# Fitting an antibody Fv to a bacteriophage protein

The binder covers a stretch of β-strands on a bacteriophage protein from Pseudomonadota, along with neighbouring loops and part of a helix. This surface mixes charged side chains, nonpolar patches and exposed backbone.

Target sequence: MKNVMVFFNRQQVVVVRVEDGTTTILREYPNGEETHLKIRYAGVHSLTGDHIEFCVAADREITSNEIVEAANKLLK

Starting Fv: VH: EVQLVQSGAEVKKPGSSVKVSCKASGYTLNNYWMHWVRQAPGQGLEWIGEILPYASHTNYNQKFKDRATLTVDKSTSTAYMELSSLRSEDTAVYYCARTLDPSSYYEALAIWGQGTLVTVSS VL: DIQMTQSPSSVSASVGDRVTITCKASQGIIKDLAWYQQKPGKSPKLLIYAAHRRPSGVPSRFSDSGSGTDFTLTISSLQPEDFATYFCQQESFFTSTFGGGTKVEIK

Predicted complex (target, then binder):
């Protein structure tokens, strides 16, 4: 099982728990349209070289700041 | 063993289309992202796009979005890249490449086809 | 889109030399770089991905580092088979970008 931060439809980010072999997360827009969000890792390097990995799925480009901010709120 | 075997070299006129094939063997195509990358003579690598065959989900480099189409024929385990409205600057070697595995967070391109030279000339 | 500036564009080196290749991202990236080796007339070969991970068969003389927007590939002791062109690759969620390449030539 792995935790995935989901950025969808510009809504507040949520965490979804999925099986380790899962590659996509199904989401539905308010108009009923469905999409498969690709599950990816995101790795962030600090200025000192520290490295932290996250699982993310999104319907838009996500910045490193957005990922870190979401992780601090949801995965502490 | 995993292999990607591409179609042979092609010579095309400006304004025409080309469709390059990439036949996969040694694995189940469905759950692996397939990427397409090109390399103009003497130049670097340029990403064209990717496809997940299971759902035919695609992402394209914005540069190619209006001209490139990625498809898969699951019955023949073959991926296709079609590029339309060809120009001389589209002369390049075109590669298909597969990610490490379907469950990997890491989308590095571990398995590459041999490349297909497409020459666009008058 | 994130631009990748790879340097140097070429380097002349001798067997046994330490070679360092850099890629700089135009903004913070959310994935580590992948590094590829390409010999003339051949397809690219994956060397390193996702912070120090090497596929089976890649020698330990290849290593990487990253900090902020600056990333390096290091060949600790250049071997005759290492004369090739090297590329970095970054991925966002919907696009990917390669660096311009670095040709490592015999001095």
């Amino acid at each position: 099982m792995k935790n995935v931060m989901v950025f969808f439809n510009r809504q507040q980010v949520v965490v979804v728990r999925v099986e380790d072999g899962t590659t996509t997360i199904l989401r539905e827009y308010p108009n009923g349209e469905e999409t498969h969000l690709k599950i990816r890792y995101a790795g962030v390097h600090s200025l000192t070289g520290d490295h932290i990995e996250f699982c993310v799925a999104a319907d838009r480009e996500i910045t490193s700041n957005e990922i870190v901010e979401a992780a601090n709120k949801l995965l502490k | 063993e995993v292999q990607l075997v591409q179609s042979g070299a092609e010579v095309k006129k400006p304004g025409s289309s080309v469709k390059v094939s990439c036949k996969a063997s040694g694995y189940t195509l469905n759950n692996y992202w397939m990427h397409w990358v090109r390399q103009a003579p003497g130049q670097g690598l340029e990403w064209i796009g990717e496809i997940l065959p299971y759902a035919s989900h695609t992402n394209y480099n914005q540069k190619f979005k209006d001209r490139a189409t990625l498809t898969v024929d699951k019955s023949t385990s073959t991926a296709y890249m079609e590029l339309s409205s060809l120009r001389s600057e589209d002369t390049a070697v075109y590669y298909c490449a597969r990610t490490l595995d379907p469950s990997s967070y890491y989308e590095a391109l571990a398995i590459w086809g041999q490349g297909t030279l497409v020459t666009v000339s008058s | 889109d994130i631009q990748m500036t790879q340097s140097p564009s070429s380097v002349s080196a001798s067997v046994g030399d330490r070679v360092t290749i850099t890629c700089k991202a135009s903004q913070g990236i959310i994935k580590d770089l992948a590094w590829y080796q390409q010999k003339p007339g051949k397809s690219p070969k994956l060397l390193i991905y996702a912070a120090h991970r090497r596929p089976s068969g890649v020698p330990s003389r290849f290593s990487d580092s990253g900090s902020g927007t600056d990333f390096t590939l290091t060949i600790s002791s250049l071997q005759p088979e290492d004369f090739a062109t090297y590329f970095c690759q970054q991925e966002s969620f919907f696009t990917s970008t390669f660096g311009g390449g670095t040709k490592v030539e015999i001095k």

Every structure and outcome here comes from a computer model's appraisal of the interface, not from measurement. Binder residues are marked VH or VL and numbered sequentially along each chain; unmarked residues belong to the target. Each trial is compared with the parent, the best design so far.

## 1. VL D32→N

Problem: Is the VL D32→N variant predicted to bind worse than the parent?

Solution: No, they are comparable, and the parent stays. In CDR-L1, asparagine removes a negative charge near E53 and hydrogen-bonds to the Y41 backbone. It loses H51, however, and VL I30 loses its backbone bond to G43, so gains and losses may cancel.

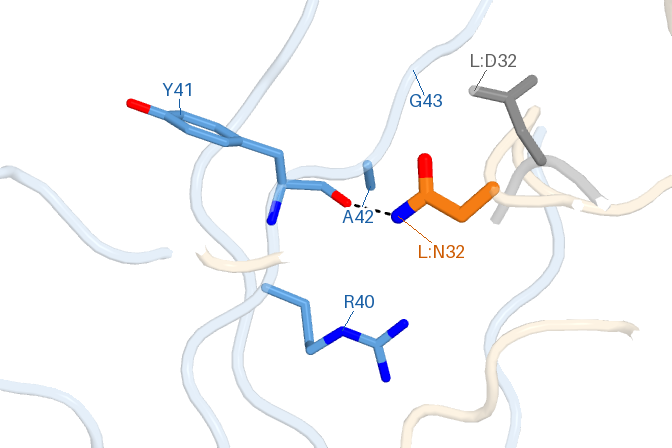
VL D32→N beside R40, Y41 and G43, with the old side chain gray, the new one orange and target residues blue. Here and below, any dashes link polar atoms that lie close in one sampled model; some don't hold up in repeat predictions, and the text doesn't count them.

## 2. VL D32→L and VL F94→T

Problem: Good or bad for predicted binding: VL D32→L with VL F94→T?

Solution: Neither, so the parent stays. Leucine rests against Y41 without aspartate's hydrogen bonds. In CDR-L3, threonine gives up phenylalanine's contact with D59 but adds a side-chain hydrogen bond to E61, possibly offsetting the losses.

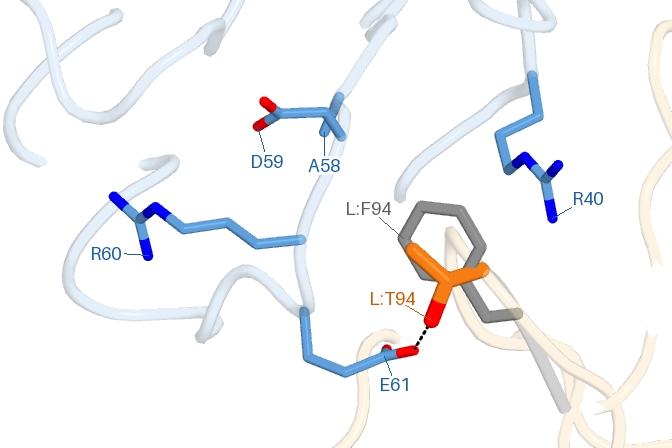
VL F94→T beside D59, R60 and E61.

## 3. VL F93→D

Problem: Can you tell whether VL F93→D improves or worsens predicted binding?

Solution: It worsens it greatly and is dropped. The CDR-L3 phenylalanine nestles among R40, V56, A58 and I62. The variant cannot be placed reliably, so its contacts are unknown, but burying a charge in this largely nonpolar pocket is probably costly.

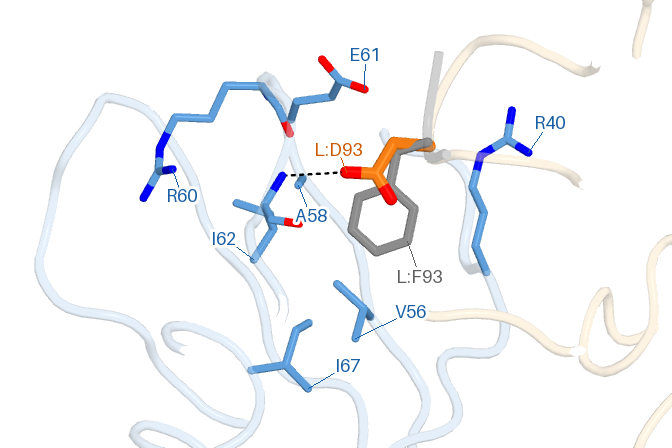
VL F93→D with R40, V56, A58 and I62.

## 4. VL K31→Y and VL F94→L

Problem: Is the variant with VL K31→Y and VL F94→L expected to bind worse?

Solution: No, it is predicted to bind better and becomes the parent. In CDR-L1, lysine holds a positive charge near R40, whereas tyrosine lies against R40 and A42. Leucine keeps only phenylalanine's D59 contact. Relieving repulsion may help, but neither replacement is tested alone.

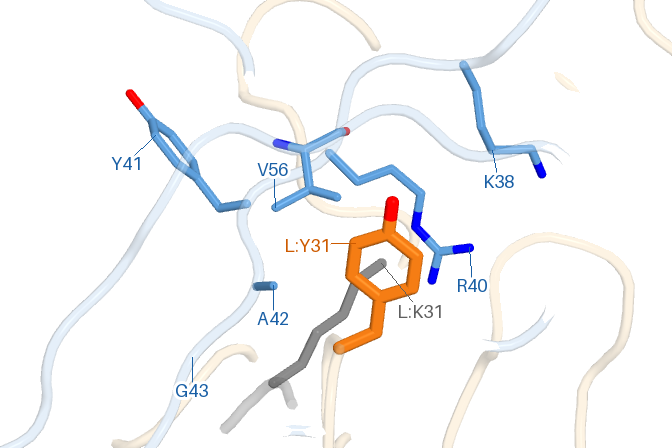
VL K31→Y beside R40, Y41 and A42.

## 5. VH E107→R and VL E91→L

Problem: Good or bad for modelled binding: VH E107→R with VL E91→L?

Solution: Very bad, and the parent stays. VH E107 in CDR-H3 forms a salt bridge with K38, while the backbone of VL E91 in CDR-L3 bonds to R40. No dependable complex emerges for the variant. K38 and R40 could repel arginine, although leucine may share the blame.

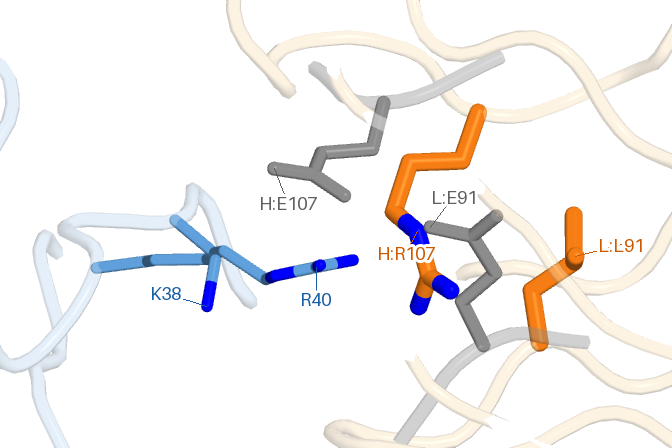
VH E107→R and VL E91→L with K38 and R40.

## 6. VH E107→H

Problem: Does VH E107→H improve or worsen predicted binding?

Solution: It improves it and is carried forward. Histidine lies against K38 and R40 as glutamate does, but without the K38 salt bridge. Elsewhere, VH H57 gains a hydrogen bond to T35. The mostly neutral ring may fit well here, though the contacts do not fully explain the gain.

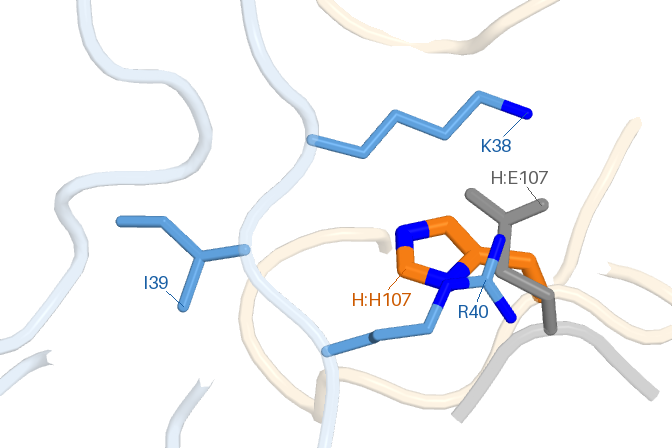
VH E107→H beside K38, I39 and R40.

## 7. VL Y31→N

Problem: Is the VL Y31→N variant predicted to bind worse than the parent?

Solution: No, they are comparable, and tyrosine stays. In this parent it touches R40 and hydrogen-bonds to E61 and the I62 backbone, whereas asparagine makes no lasting contact. Those tyrosine contacts therefore seem to contribute little.

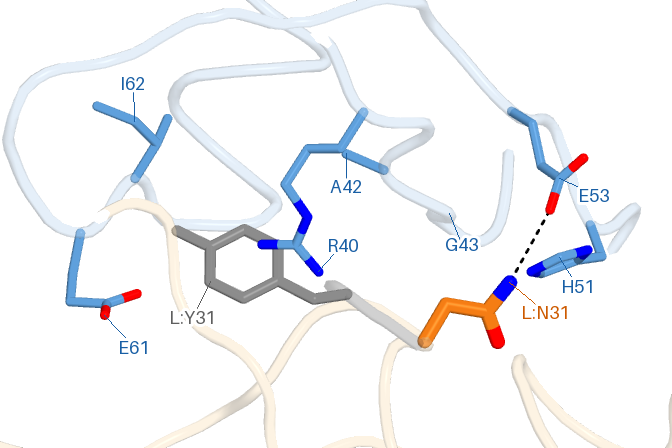
VL Y31→N with R40, E61 and I62.

## 8. VL D32→N

Problem: Good or bad for predicted binding: VL D32→N in the present parent?

Solution: Good, and it is carried forward. Aspartate now only grazes Y41, while asparagine's amide hydrogen-bonds to the Y41 backbone. Next door, VL Y31 gains a backbone bond with G43. Unlike in trial 1, aspartate has little to lose, which may explain the different outcome.

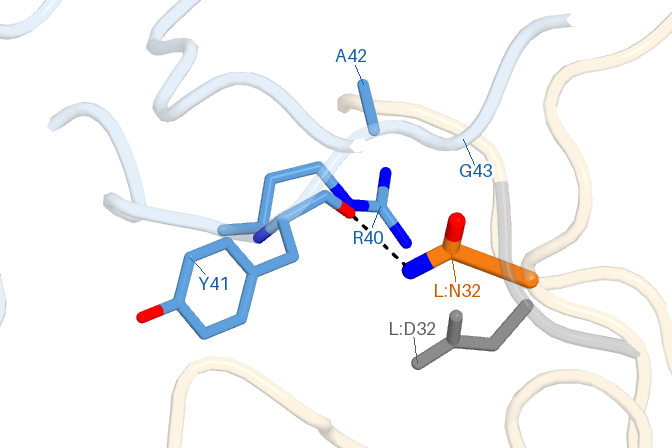
VL D32→N beside Y41, A42 and G43.

## 9. VL Y31→S and VL S92→G

Problem: Can you tell whether VL Y31→S with VL S92→G improves or worsens modelled binding?

Solution: The pair improves it and joins the parent. Serine loses tyrosine's contact with H45 but keeps the backbone pairing with G43, adding hydrogen bonds to that backbone and to H51. In CDR-L3, glycine retains the backbone bond to R40 and loses the bond to E61, which VL Q90 now engages. Smaller residues may let the loops settle closer, but their effects cannot be separated.

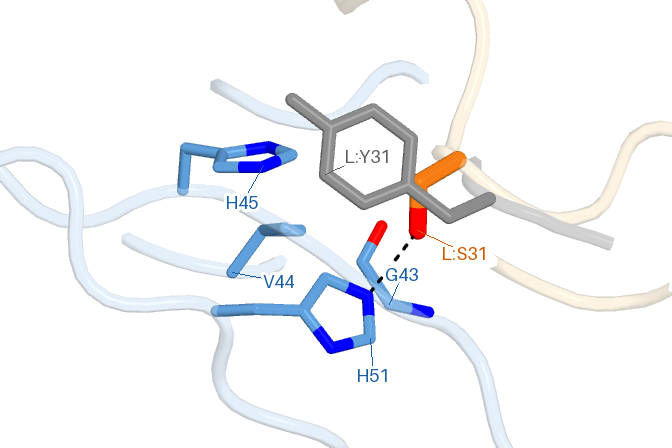
VL Y31→S beside G43, H45 and H51.

## 10. VH A55→P

Problem: Is the VH A55→P variant expected to bind worse than the parent?

Solution: No, about the same, so alanine stays. Either small nonpolar residue meets H36 from CDR-H2. VH L52 loses H36 and VH Y54 loses its hydrogen bond to T24, apparently at little cost.

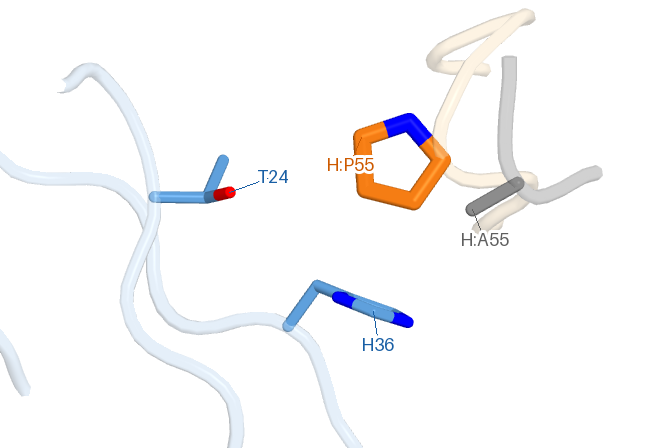
VH A55→P with T24 and H36.

## 11. VH N30→T and VH Y105→G

Problem: Good or bad for computed binding: VH N30→T with VH Y105→G?

Solution: Neither, and the parent stays. VH position 30, in CDR-H1, has no persistent target contact either way. In CDR-H3, glycine sheds tyrosine's packing against K2, I39, R40 and Y41 and its bond to the T22 backbone. Backbone pairing with Y41 survives, and the ring appears dispensable here.

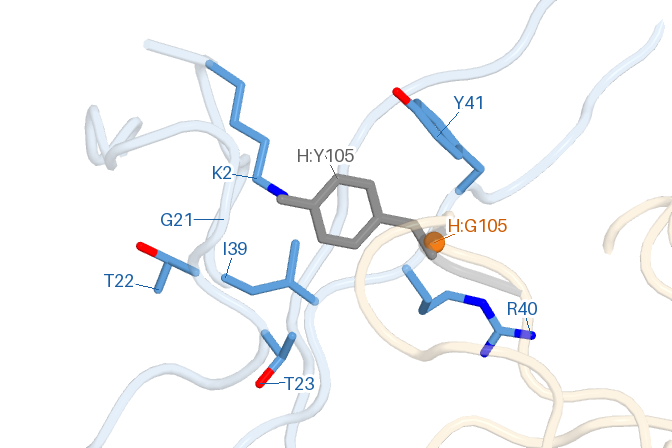
VH Y105→G with K2, T22, I39, R40 and Y41.

## 12. VH S104→G and VH Y105→F

Problem: Do VH S104→G and VH Y105→F together improve or worsen predicted binding?

Solution: They worsen it sharply and are dropped. Serine brushes Y41, and glycine brushes I39 and R40. Phenylalanine keeps tyrosine's contacts except the T22 bond, whose loss is tolerated in trial 11. CDR-H2 also loses contacts with T24, T35 and H36. Glycine at VH 104 might loosen CDR-H3, but the contacts leave the size of the drop unexplained.

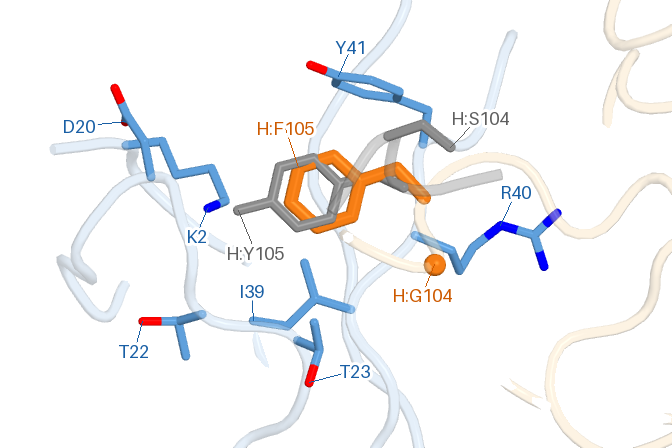
VH S104→G and VH Y105→F with K2, T22, I39, R40 and Y41.

## 13. VH A55→T and VL F93→I

Problem: Is the variant with VH A55→T and VL F93→I predicted to bind worse?

Solution: Yes, far worse, so the parent stays. Threonine meets H36 as alanine does, though neighbouring CDR-H2 contacts are lost. Isoleucine still touches R40, A58, E61 and I62 but no longer reaches V56 or R60. An underfilled pocket would agree with trial 3, although threonine may contribute.

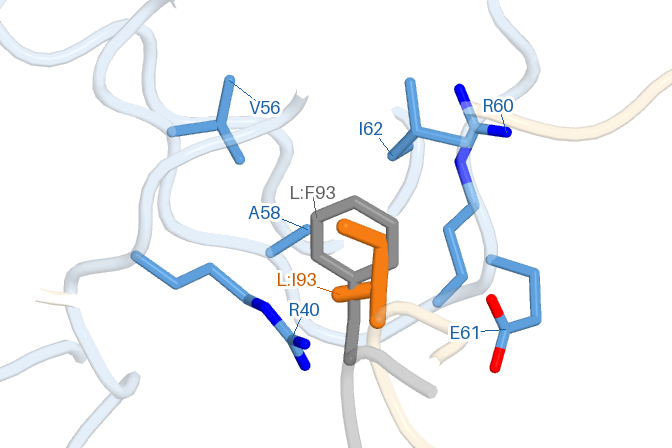
VL F93→I with R40, V56, A58 and I62.

## 14. VH Y105→P and VH H107→E

Problem: Good or bad for modelled binding: VH Y105→P with VH H107→E?

Solution: Very bad, and both are dropped. Proline keeps backbone pairing with Y41 but loses K2, T22 and I39. Glutamate regains the K38 salt bridge while giving up histidine's contact with R40 and its bond to the I39 backbone. Reversing trial 6 probably costs something, and rigid proline may also strain the loop.

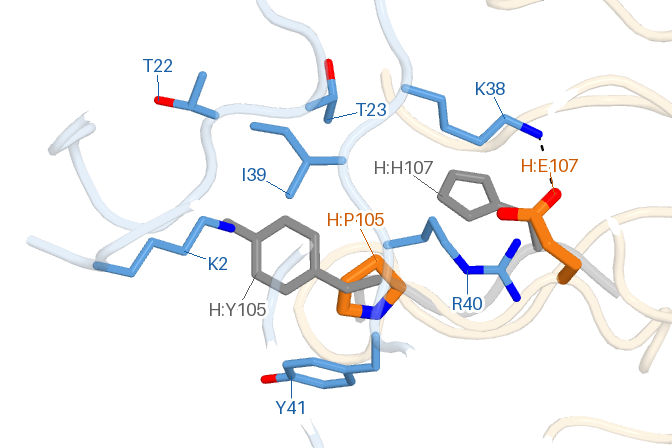
VH Y105→P and VH H107→E with K38, I39, R40 and Y41.

## 15. VL I30→L

Problem: Can you tell whether VL I30→L improves or worsens predicted binding?

Solution: It looks neutral, and the parent stays. This CDR-L1 side chain moves from A42 to S64 and I67 on the helix. VL S31 loses its hydrogen bonds to G43 while VL N32 gains one to R40, seemingly an even trade.

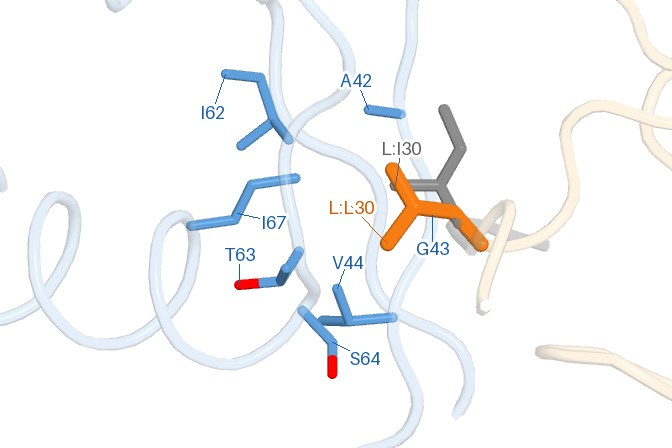
VL I30→L with A42, S64 and I67.

## What this target wants

The best design is the one from trial 9, predicted to bind far better than the start. It carries VH E107→H, VL K31→S, VL D32→N, VL S92→G and VL F94→L.

Final Fv: VH: EVQLVQSGAEVKKPGSSVKVSCKASGYTLNNYWMHWVRQAPGQGLEWIGEILPYASHTNYNQKFKDRATLTVDKSTSTAYMELSSLRSEDTAVYYCARTLDPSSYYHALAIWGQGTLVTVSS VL: DIQMTQSPSSVSASVGDRVTITCKASQGIISNLAWYQQKPGKSPKLLIYAAHRRPSGVPSRFSDSGSGTDFTLTISSLQPEDFATYFCQQEGFLTSTFGGGTKVEIK

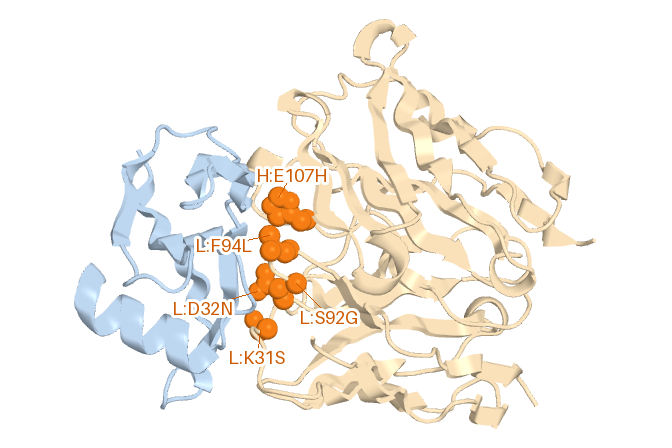
The final complex, with the target pale blue, the binder pale orange and side chains that differ from the start as orange spheres.

The predictions favor a binder that follows the target from K38 to G43, hydrogen-bonding to its backbone, and fills the pocket by V56, A58 and I62 with the aromatic ring of VL F93. Small, neutral polar residues suit VL 31 and VL 32, though asparagine's benefit at VL 32 depends on its surroundings. Beside K38 and R40, histidine is preferred to glutamate at VH 107, despite the lost salt bridge. VL G92 and VL L94 fit, but neither is tested alone.

There is latitude for leucine at VL 30, proline at VH 55 and glycine at VH 105. The predictions argue most clearly against aspartate at VL 93. From paired replacements only, they also caution against isoleucine there, arginine at VH 107, glycine at VH 104 and proline at VH 105.